Shaping a minibinder for a HIT domain-containing protein

A phenylalanine on the target's first strand marks this site, which also takes in histidine-bearing loops and a helix with both charged and nonpolar side chains. The target is a HIT domain-containing protein from leotiomyceta, and the binder has 92 residues. All structures and binding effects here are computed estimates that only experiments could confirm.

Target sequence: MAFLDIMPLSPGHLLVTTRKHNEKVSDISVEEARELGEWLPRLSRVLAKVTGVWDWNIVQNNGAAAAQVVPHVHFHIIPRPGLTPELRNRSFTMFGRGQRSELDEEEAKVLAAQLREELRREMEGIGKKKL

Starting binder: MSLREYSRSFLNEDASPAEIASHALLFNLRGGGLSAERAKEWLREFLETVRDDPEAEERRRVVRKTLERNLGRAFSEEDYEELTEAFERYQR

Predicted structure:
């Protein structure tokens, strides 16, 4: 499952997770781990193509002390655009600079549609498999 | 934003409405996520969406577990009581 964070650190902040309930990365099956290994690079490339931002973090946290607040394993993919005056003044969070803001409904609809389209192009050459 | 509107942020074209609603709610029943009032609205929509899903019981169980873990952190006791009352009402 892949979807936009409702409180993104940057435009295009994605969450990537398993369909079945697993709390931590150590709980996922070998098959789920192989799928994540395939999907994380693919989603990163798709996100970079759509956003035009070619710097990003992938962050995965395990446990409350490590800032996991949702008890379901997930990976953040966080675009890190170049420094603008606005970005230079933000605190760095989740191992990078930025502050969360609310996801705009219309921006989300458009961005998700662009990501789905680009993902379909990526899948044309390798067969269909979804997270 | 409503649960239905947020569900459009999912990239999964082959995921069922129940699967999408489950993940949307699971990830946002927390501090810094939904207000208590919004959470109640999303929970109602979720419960209707999963009603006839083959895995409805498991989906409800996981969401309820997440709600319980956020008692006192993101939700007051009054908010928690309202949210759990919605679960009980749906079970009838």
């Amino acid at each position: 499952m892949a979807f936009l964070d409702i409180m993104p650190l940057s435009p295009g902040h994605l969450l990537v997770t398993t369909r079945k309930h697993n709390e931590k990365v150590s709980d996922i099956s070998v098959e789920e781990a192989r799928e994540l290994g395939e999907w994380l690079p693919r989603l990163s490339r798709v996100l970079a193509k759509v956003t035009g931002v070619w710097d990003w973090n992938i962050v995965q946290n395990n446990g409350a002390a490590a800032a996991q607040v949702v008890p379901h394993v997930h990976f953040h993919i966080i675009p890190r655009p170049g420094l603008t005056p606005e970005l230079r003044n933000r605190s760095f969070t989740m191992f990078g600079r930025g502050q969360r803001s609310e996801l705009d409904e219309e921006e989300a609809k458009v961005l998700a549609a662009q990501l789905r389209e680009e993902l379909r192009r990526e899948m044309e050459g390798i067969g269909k498999k979804k997270l | 934003m409503s649960l239905r509107e947020y569900s459009r942020s999912f990239l999964n074209e082959d995921a069922s409405p129940a699967e999408i609603a489950s993940h949307a709610l699971l990830f946002n029943l927390r501090g810094g996520g939904l207000s208590a009032e919004r959470a109640k609205e999303w929970l109602r929509e979720f419960l209707e969406t999963v009603r006839d899903d083959p895995e409805a019981e498991e989906r409800r169980r996981v969401v309820r577990k997440t709600l319980e873990r956020n008692l006192g952190r993101a939700f007051s006791e009054e908010d928690y009581e309202e949210l759990t009352e919605a679960f009980e009402r749906y079970q009838r």

Each trial mutates the template, meaning the best design so far, and is compared with it.

Does N12W/D14W/I20L gain or lose affinity? In a binder loop, N12 hydrogen-bonds to the backbone of target A2 and L131, and D14 pairs with target R19; I20, in helix 2, grazes target M1. The variant loses predicted affinity. W12 lies against target M1, A2 and W39, and W14 against R19, but these contacts may not repay the lost polar bonds.

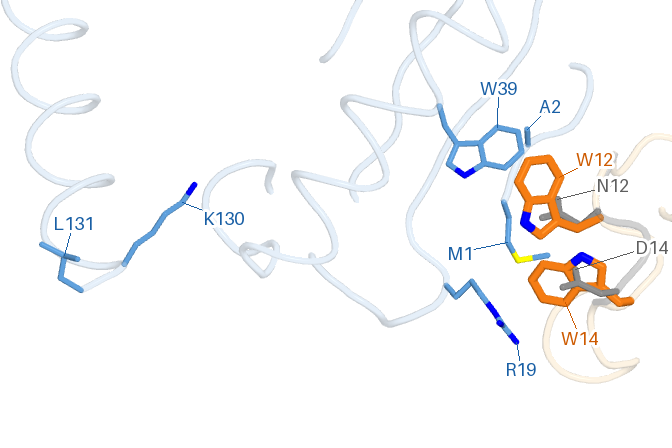
N12W and D14W near target M1, A2, R19 and W39, with old side chains gray, new ones orange and target residues blue. Here and below, any dashes link polar atoms that lie close in one sampled model; the text goes by what most predictions agree on, which may be fewer bonds.

Is binding lost with F27S? Binder F27, in helix 2, sits among target F3, T17, V70, H72 and H74. Yes, predicted binding declines sharply. Serine reaches only target F3, probably leaving the pocket largely empty.

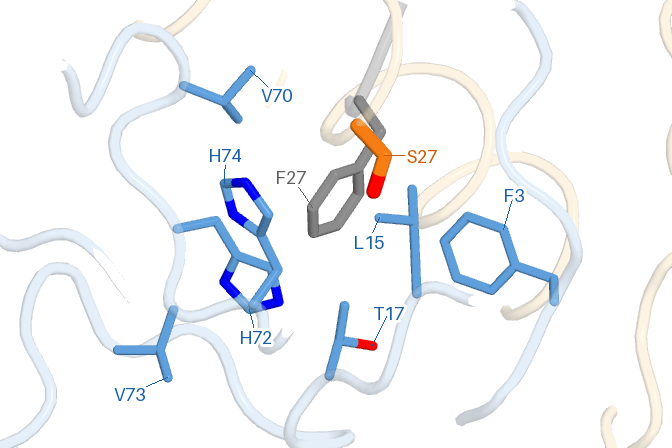
F27S among target F3, T17, V70, H72 and H74.

Good or bad for binding: E5K/L11A/E19H? Binder E5, in helix 1, lies by the like-charged target E105; loop residue L11 nestles among target A2, L14, A112, L115 and R116; E19, in helix 2, pairs with target R19. Very bad, by prediction. No reliable bound arrangement emerges, so new contacts are unknown. Shrinking the enclosed leucine is a plausible cause, though the other mutations may contribute.

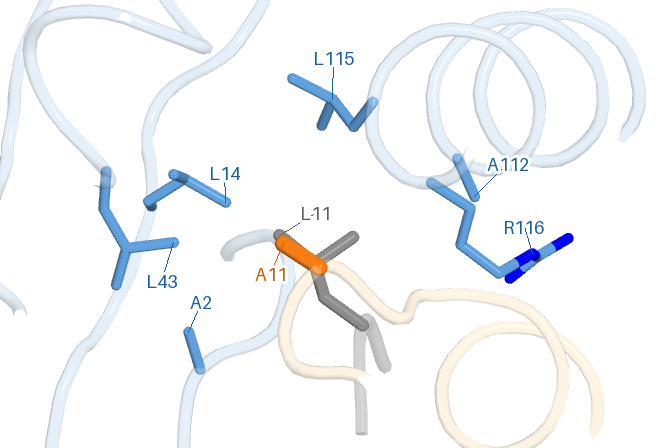
L11A beside target A2, L14, A112, L115 and R116.

Does affinity rise or fall with S9F/F10E/E13Y? Binder S9, in helix 1, shares a backbone hydrogen bond with target L4. In the following loop, F10 covers target M1 and F3, and E13 forms salt bridges with target R120 and K130. Predicted affinity falls. F9 reaches target L103, A108 and K109 but loses the backbone bond, and Y13 gives up the bridges. E10 bonds to target A2's backbone while placing charge against nonpolar side chains. Any of the three could be responsible.

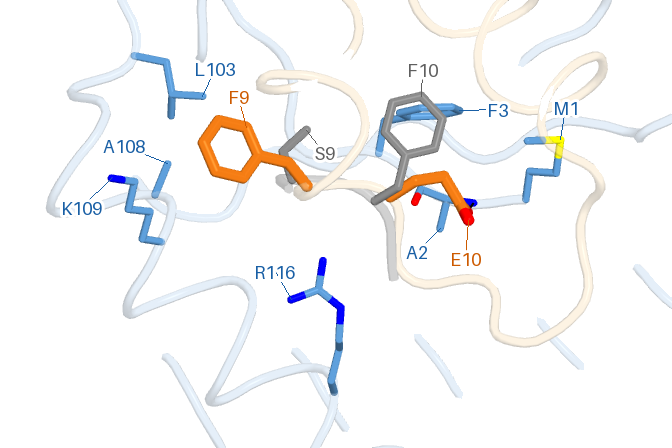
S9F and F10E near target M1, F3, L103, A108 and K109.

Does L71R cost any binding? Binder L71 is a loop residue with no lasting target contact. No, predicted binding improves, and this variant becomes the template. R71 also stays clear of the target. Elsewhere, binder E88 meets target H21 and binder Q91 meets K20 and H21, while binder H23 releases target T18 and R19. The effect seems indirect, and the contacts do not reveal its mechanism.

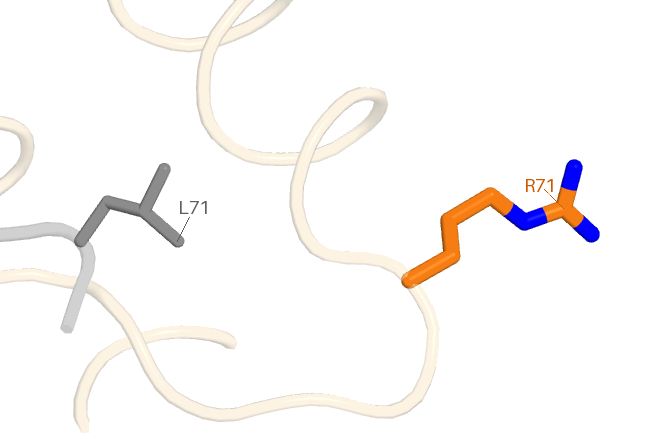
L71R, with the old binder laid onto the new pose and no target residue close enough to draw.

Is F10N good or bad for binding? The binder's F10 ring rests on target M1 and F3. Bad, in the prediction. Asparagine keeps those neighbors, but binder S9 loses its backbone bond to target L4, and binder L11 slips from target L14 and A112. The ring may help hold this whole stretch in place.

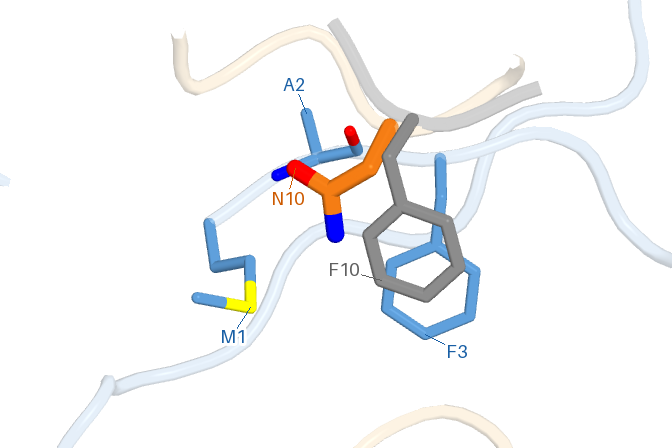
F10N beside target M1, A2 and F3.

Does the Y6I variant gain or lose affinity? Binder Y6, in helix 1, hydrogen-bonds to the backbone of target L4 and touches target I6 and L103. It is predicted to lose a great deal. Isoleucine retains only the contact with target I6, suggesting that tyrosine's reach and hydrogen bond matter here.

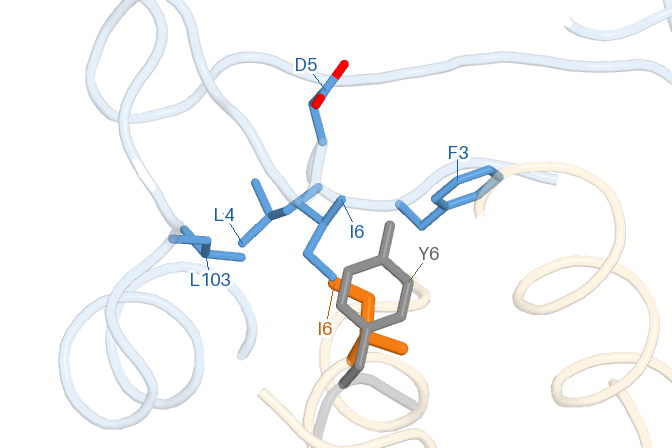
Y6I near target L4, I6 and L103.

Is binding lost with H23I? In the template, H23 of helix 2 touches only target M1. No, predicted binding is preserved, and the template stays as it is. Isoleucine leans on target F3 instead, apparently an even trade.

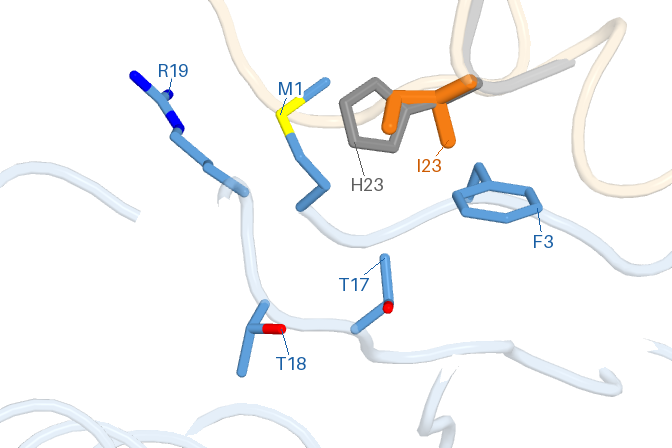
H23I near target M1, F3, T17 and R19.

Good or bad for binding: H23I/A86V/E88I? Binder H23 still touches target M1; in helix 5, A86 has no regular target partner and E88 meets target H21. Good, by prediction, and all three mutations join L71R in the template. I23 spans target M1 and F3, I88 covers target H21 and P71, and binder T84 also reaches P71; V86 remains outside the interface. Since H23I alone is neutral, better nonpolar packing along helix 5 is a reasonable explanation, although neither mutation there is isolated.

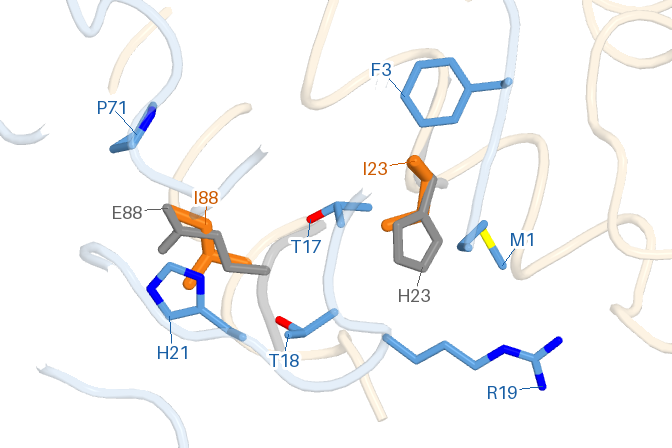
H23I and E88I with target M1, F3, H21 and P71.

Does S9A raise or lower affinity? Binder S9 rests against target L4, their backbones hydrogen-bonded. Neither; computed affinity is about the same, and the template keeps serine. Alanine preserves both interactions, so the hydroxyl seems dispensable.

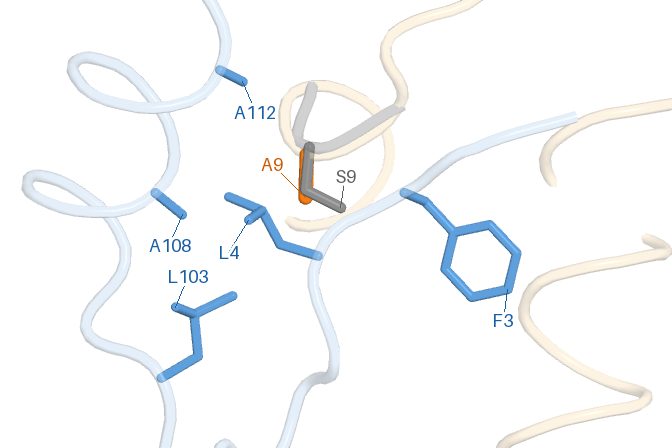
S9A near target L4, L103 and A108.

Does binding suffer with E5N/E13D/I88F? Binder E5 adjoins target E105, E13 touches target R116 and pairs with R120, and I88 covers target H21 and P71. Yes, modelled binding declines. N5 hydrogen-bonds to target E105 and F88 keeps the same partners, but D13 loses its hold and binder T84 leaves target P71. Aspartate may be too short for the salt bridge, though the bulkier F88 could share the blame.

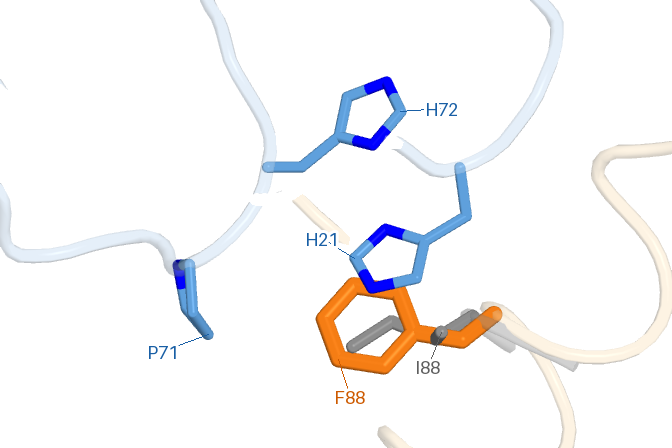
I88F beside target H21, P71 and H72.

Does L11F help or harm binding? Binder L11 fits among target A2, L14, A112 and L115. It harms predicted binding. The ring adds contacts with target F3 and R116, but binder S9 loses its backbone bond and binder E13 its salt bridge. A larger side chain probably pushes the loop out of position.

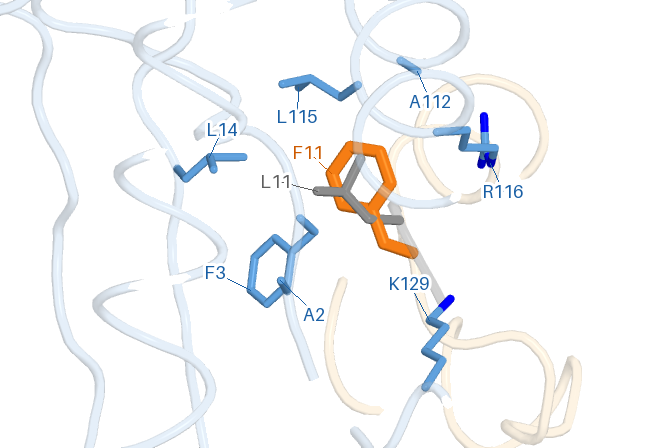
L11F among target F3, L14, A112, L115 and R116.

Is affinity gained or lost with M1I/E5D/L34N? Binder M1 touches target L103 and E105, E5 also neighbors E105, and loop residue L34 brushes target I6. Predicted affinity is lost. I1 exchanges target L103 for I6, D5 still faces a like charge, and N34 remains marginal. Binder I88 also leaves target P71, but no single cause stands out.

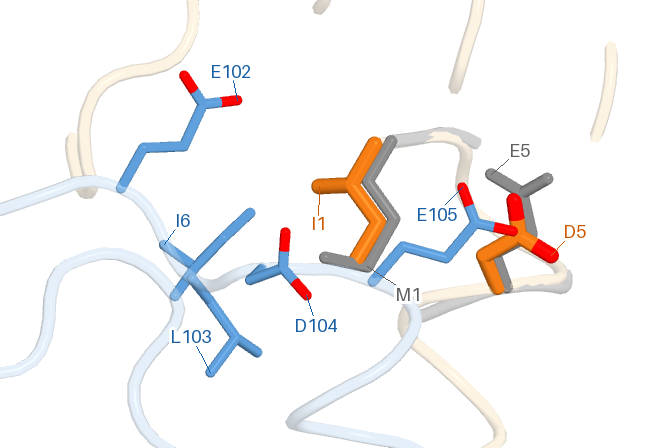
M1I and E5D near target I6, L103 and E105.

Is binding lost with M1R/E5R/L26Y? Binder M1 and E5 both meet target E105, and L26, in helix 2, rests on target H72. Yes, computed binding declines. Yet R1 forms a salt bridge with target E102, R5 forms one with E105, and Y26 adds target V70. Binder helix 5 loses touch with target P71, and binder Q91 with H21, which may outweigh those gains.

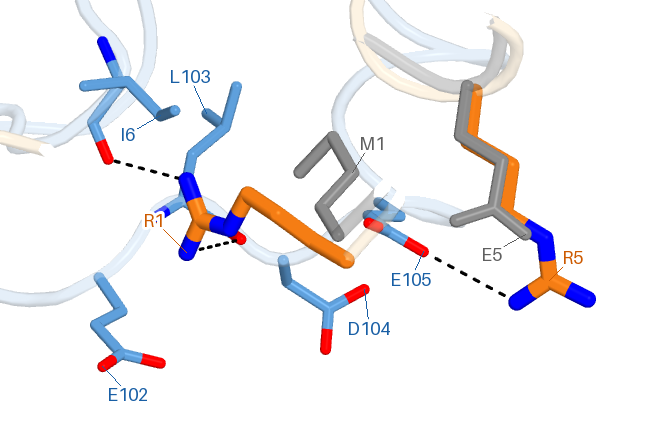
M1R and E5R near target E102, L103 and E105.

Good or bad for binding: F27Y? Binder F27 occupies the pocket lined by target F3, T17, V70, H72 and H74. Bad, as modelled. Tyrosine keeps those contacts and hydrogen-bonds to target T17 and the backbone of H72 and V73. The contacts alone do not explain the loss; perhaps stripping water from the hydroxyl costs more than the bonds return.

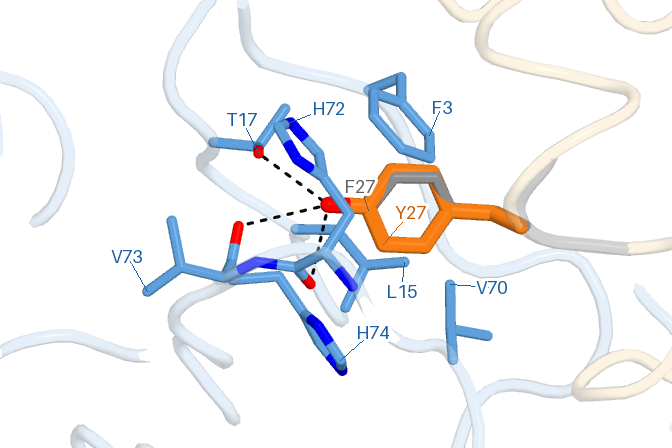
F27Y among target F3, T17, H72, V73 and H74.

Does F10I/E13D/I23W gain or lose affinity? Binder F10 and I23 both cover target M1 and F3, while E13 pairs with target R120. It loses heavily in predicted affinity. I10 gives up target M1, D13 loses the salt bridge, and W23 turns from target F3 toward T17, R19 and H72. These disruptions may add together.

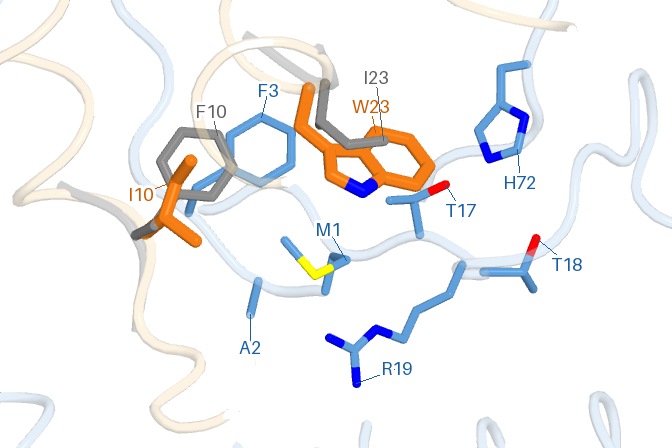
F10I and I23W near target M1, F3, T17, R19 and H72.

Does S9Y weaken binding? Binder S9 contacts only target L4. No, predicted binding holds about level, and the template is unchanged. Tyrosine keeps the backbone bond, reaches target L103, A108 and K109, and bonds to the backbone of E105, while binder L11 loses target A112. As with alanine, size seems to matter little while the backbone bond survives.

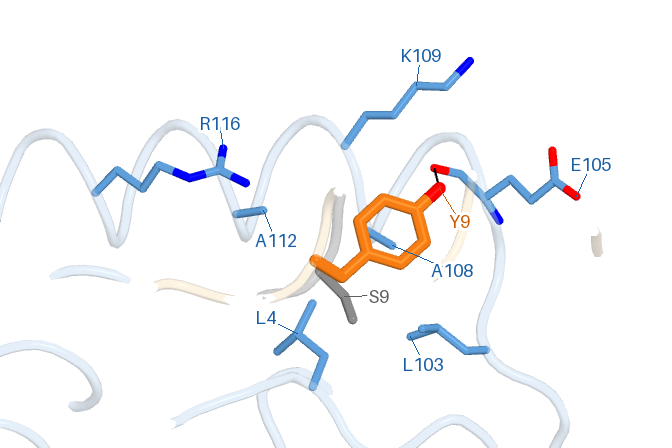
S9Y beside target L4, L103, E105, A108 and K109.

The best design carries H23I/L71R/A86V/E88I. It is predicted to bind far better than the starting binder, with a confidently modelled interface.

Final binder: MSLREYSRSFLNEDASPAEIASIALLFNLRGGGLSAERAKEWLREFLETVRDDPEAEERRRVVRKTLERNRGRAFSEEDYEELTEVFIRYQR

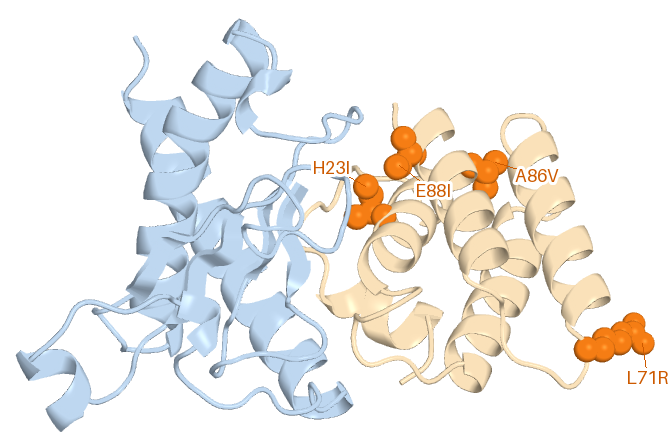
The final complex, with the target pale blue, the binder pale orange and side chains that differ from the start as orange spheres.

The predictions favor a binder with closely fitted anchors: F27 in the pocket by target F3, T17 and H74, Y6 bonded to target L4, F10 over target M1 and F3, and L11 against target L14, A112 and L115. Binder position 9 accepts small or large side chains that preserve its backbone bond. Arginine at binder position 71 helps, apparently indirectly. With less certainty, because the evidence comes from combined mutations, the predictions favor binder E13 reaching target R120 and binder I88 on target H21 and P71. They argue against shrinking the aromatic anchors, enlarging L11, adding a hydroxyl to F27, or gaining salt bridges at one edge of the interface while losing contact at another.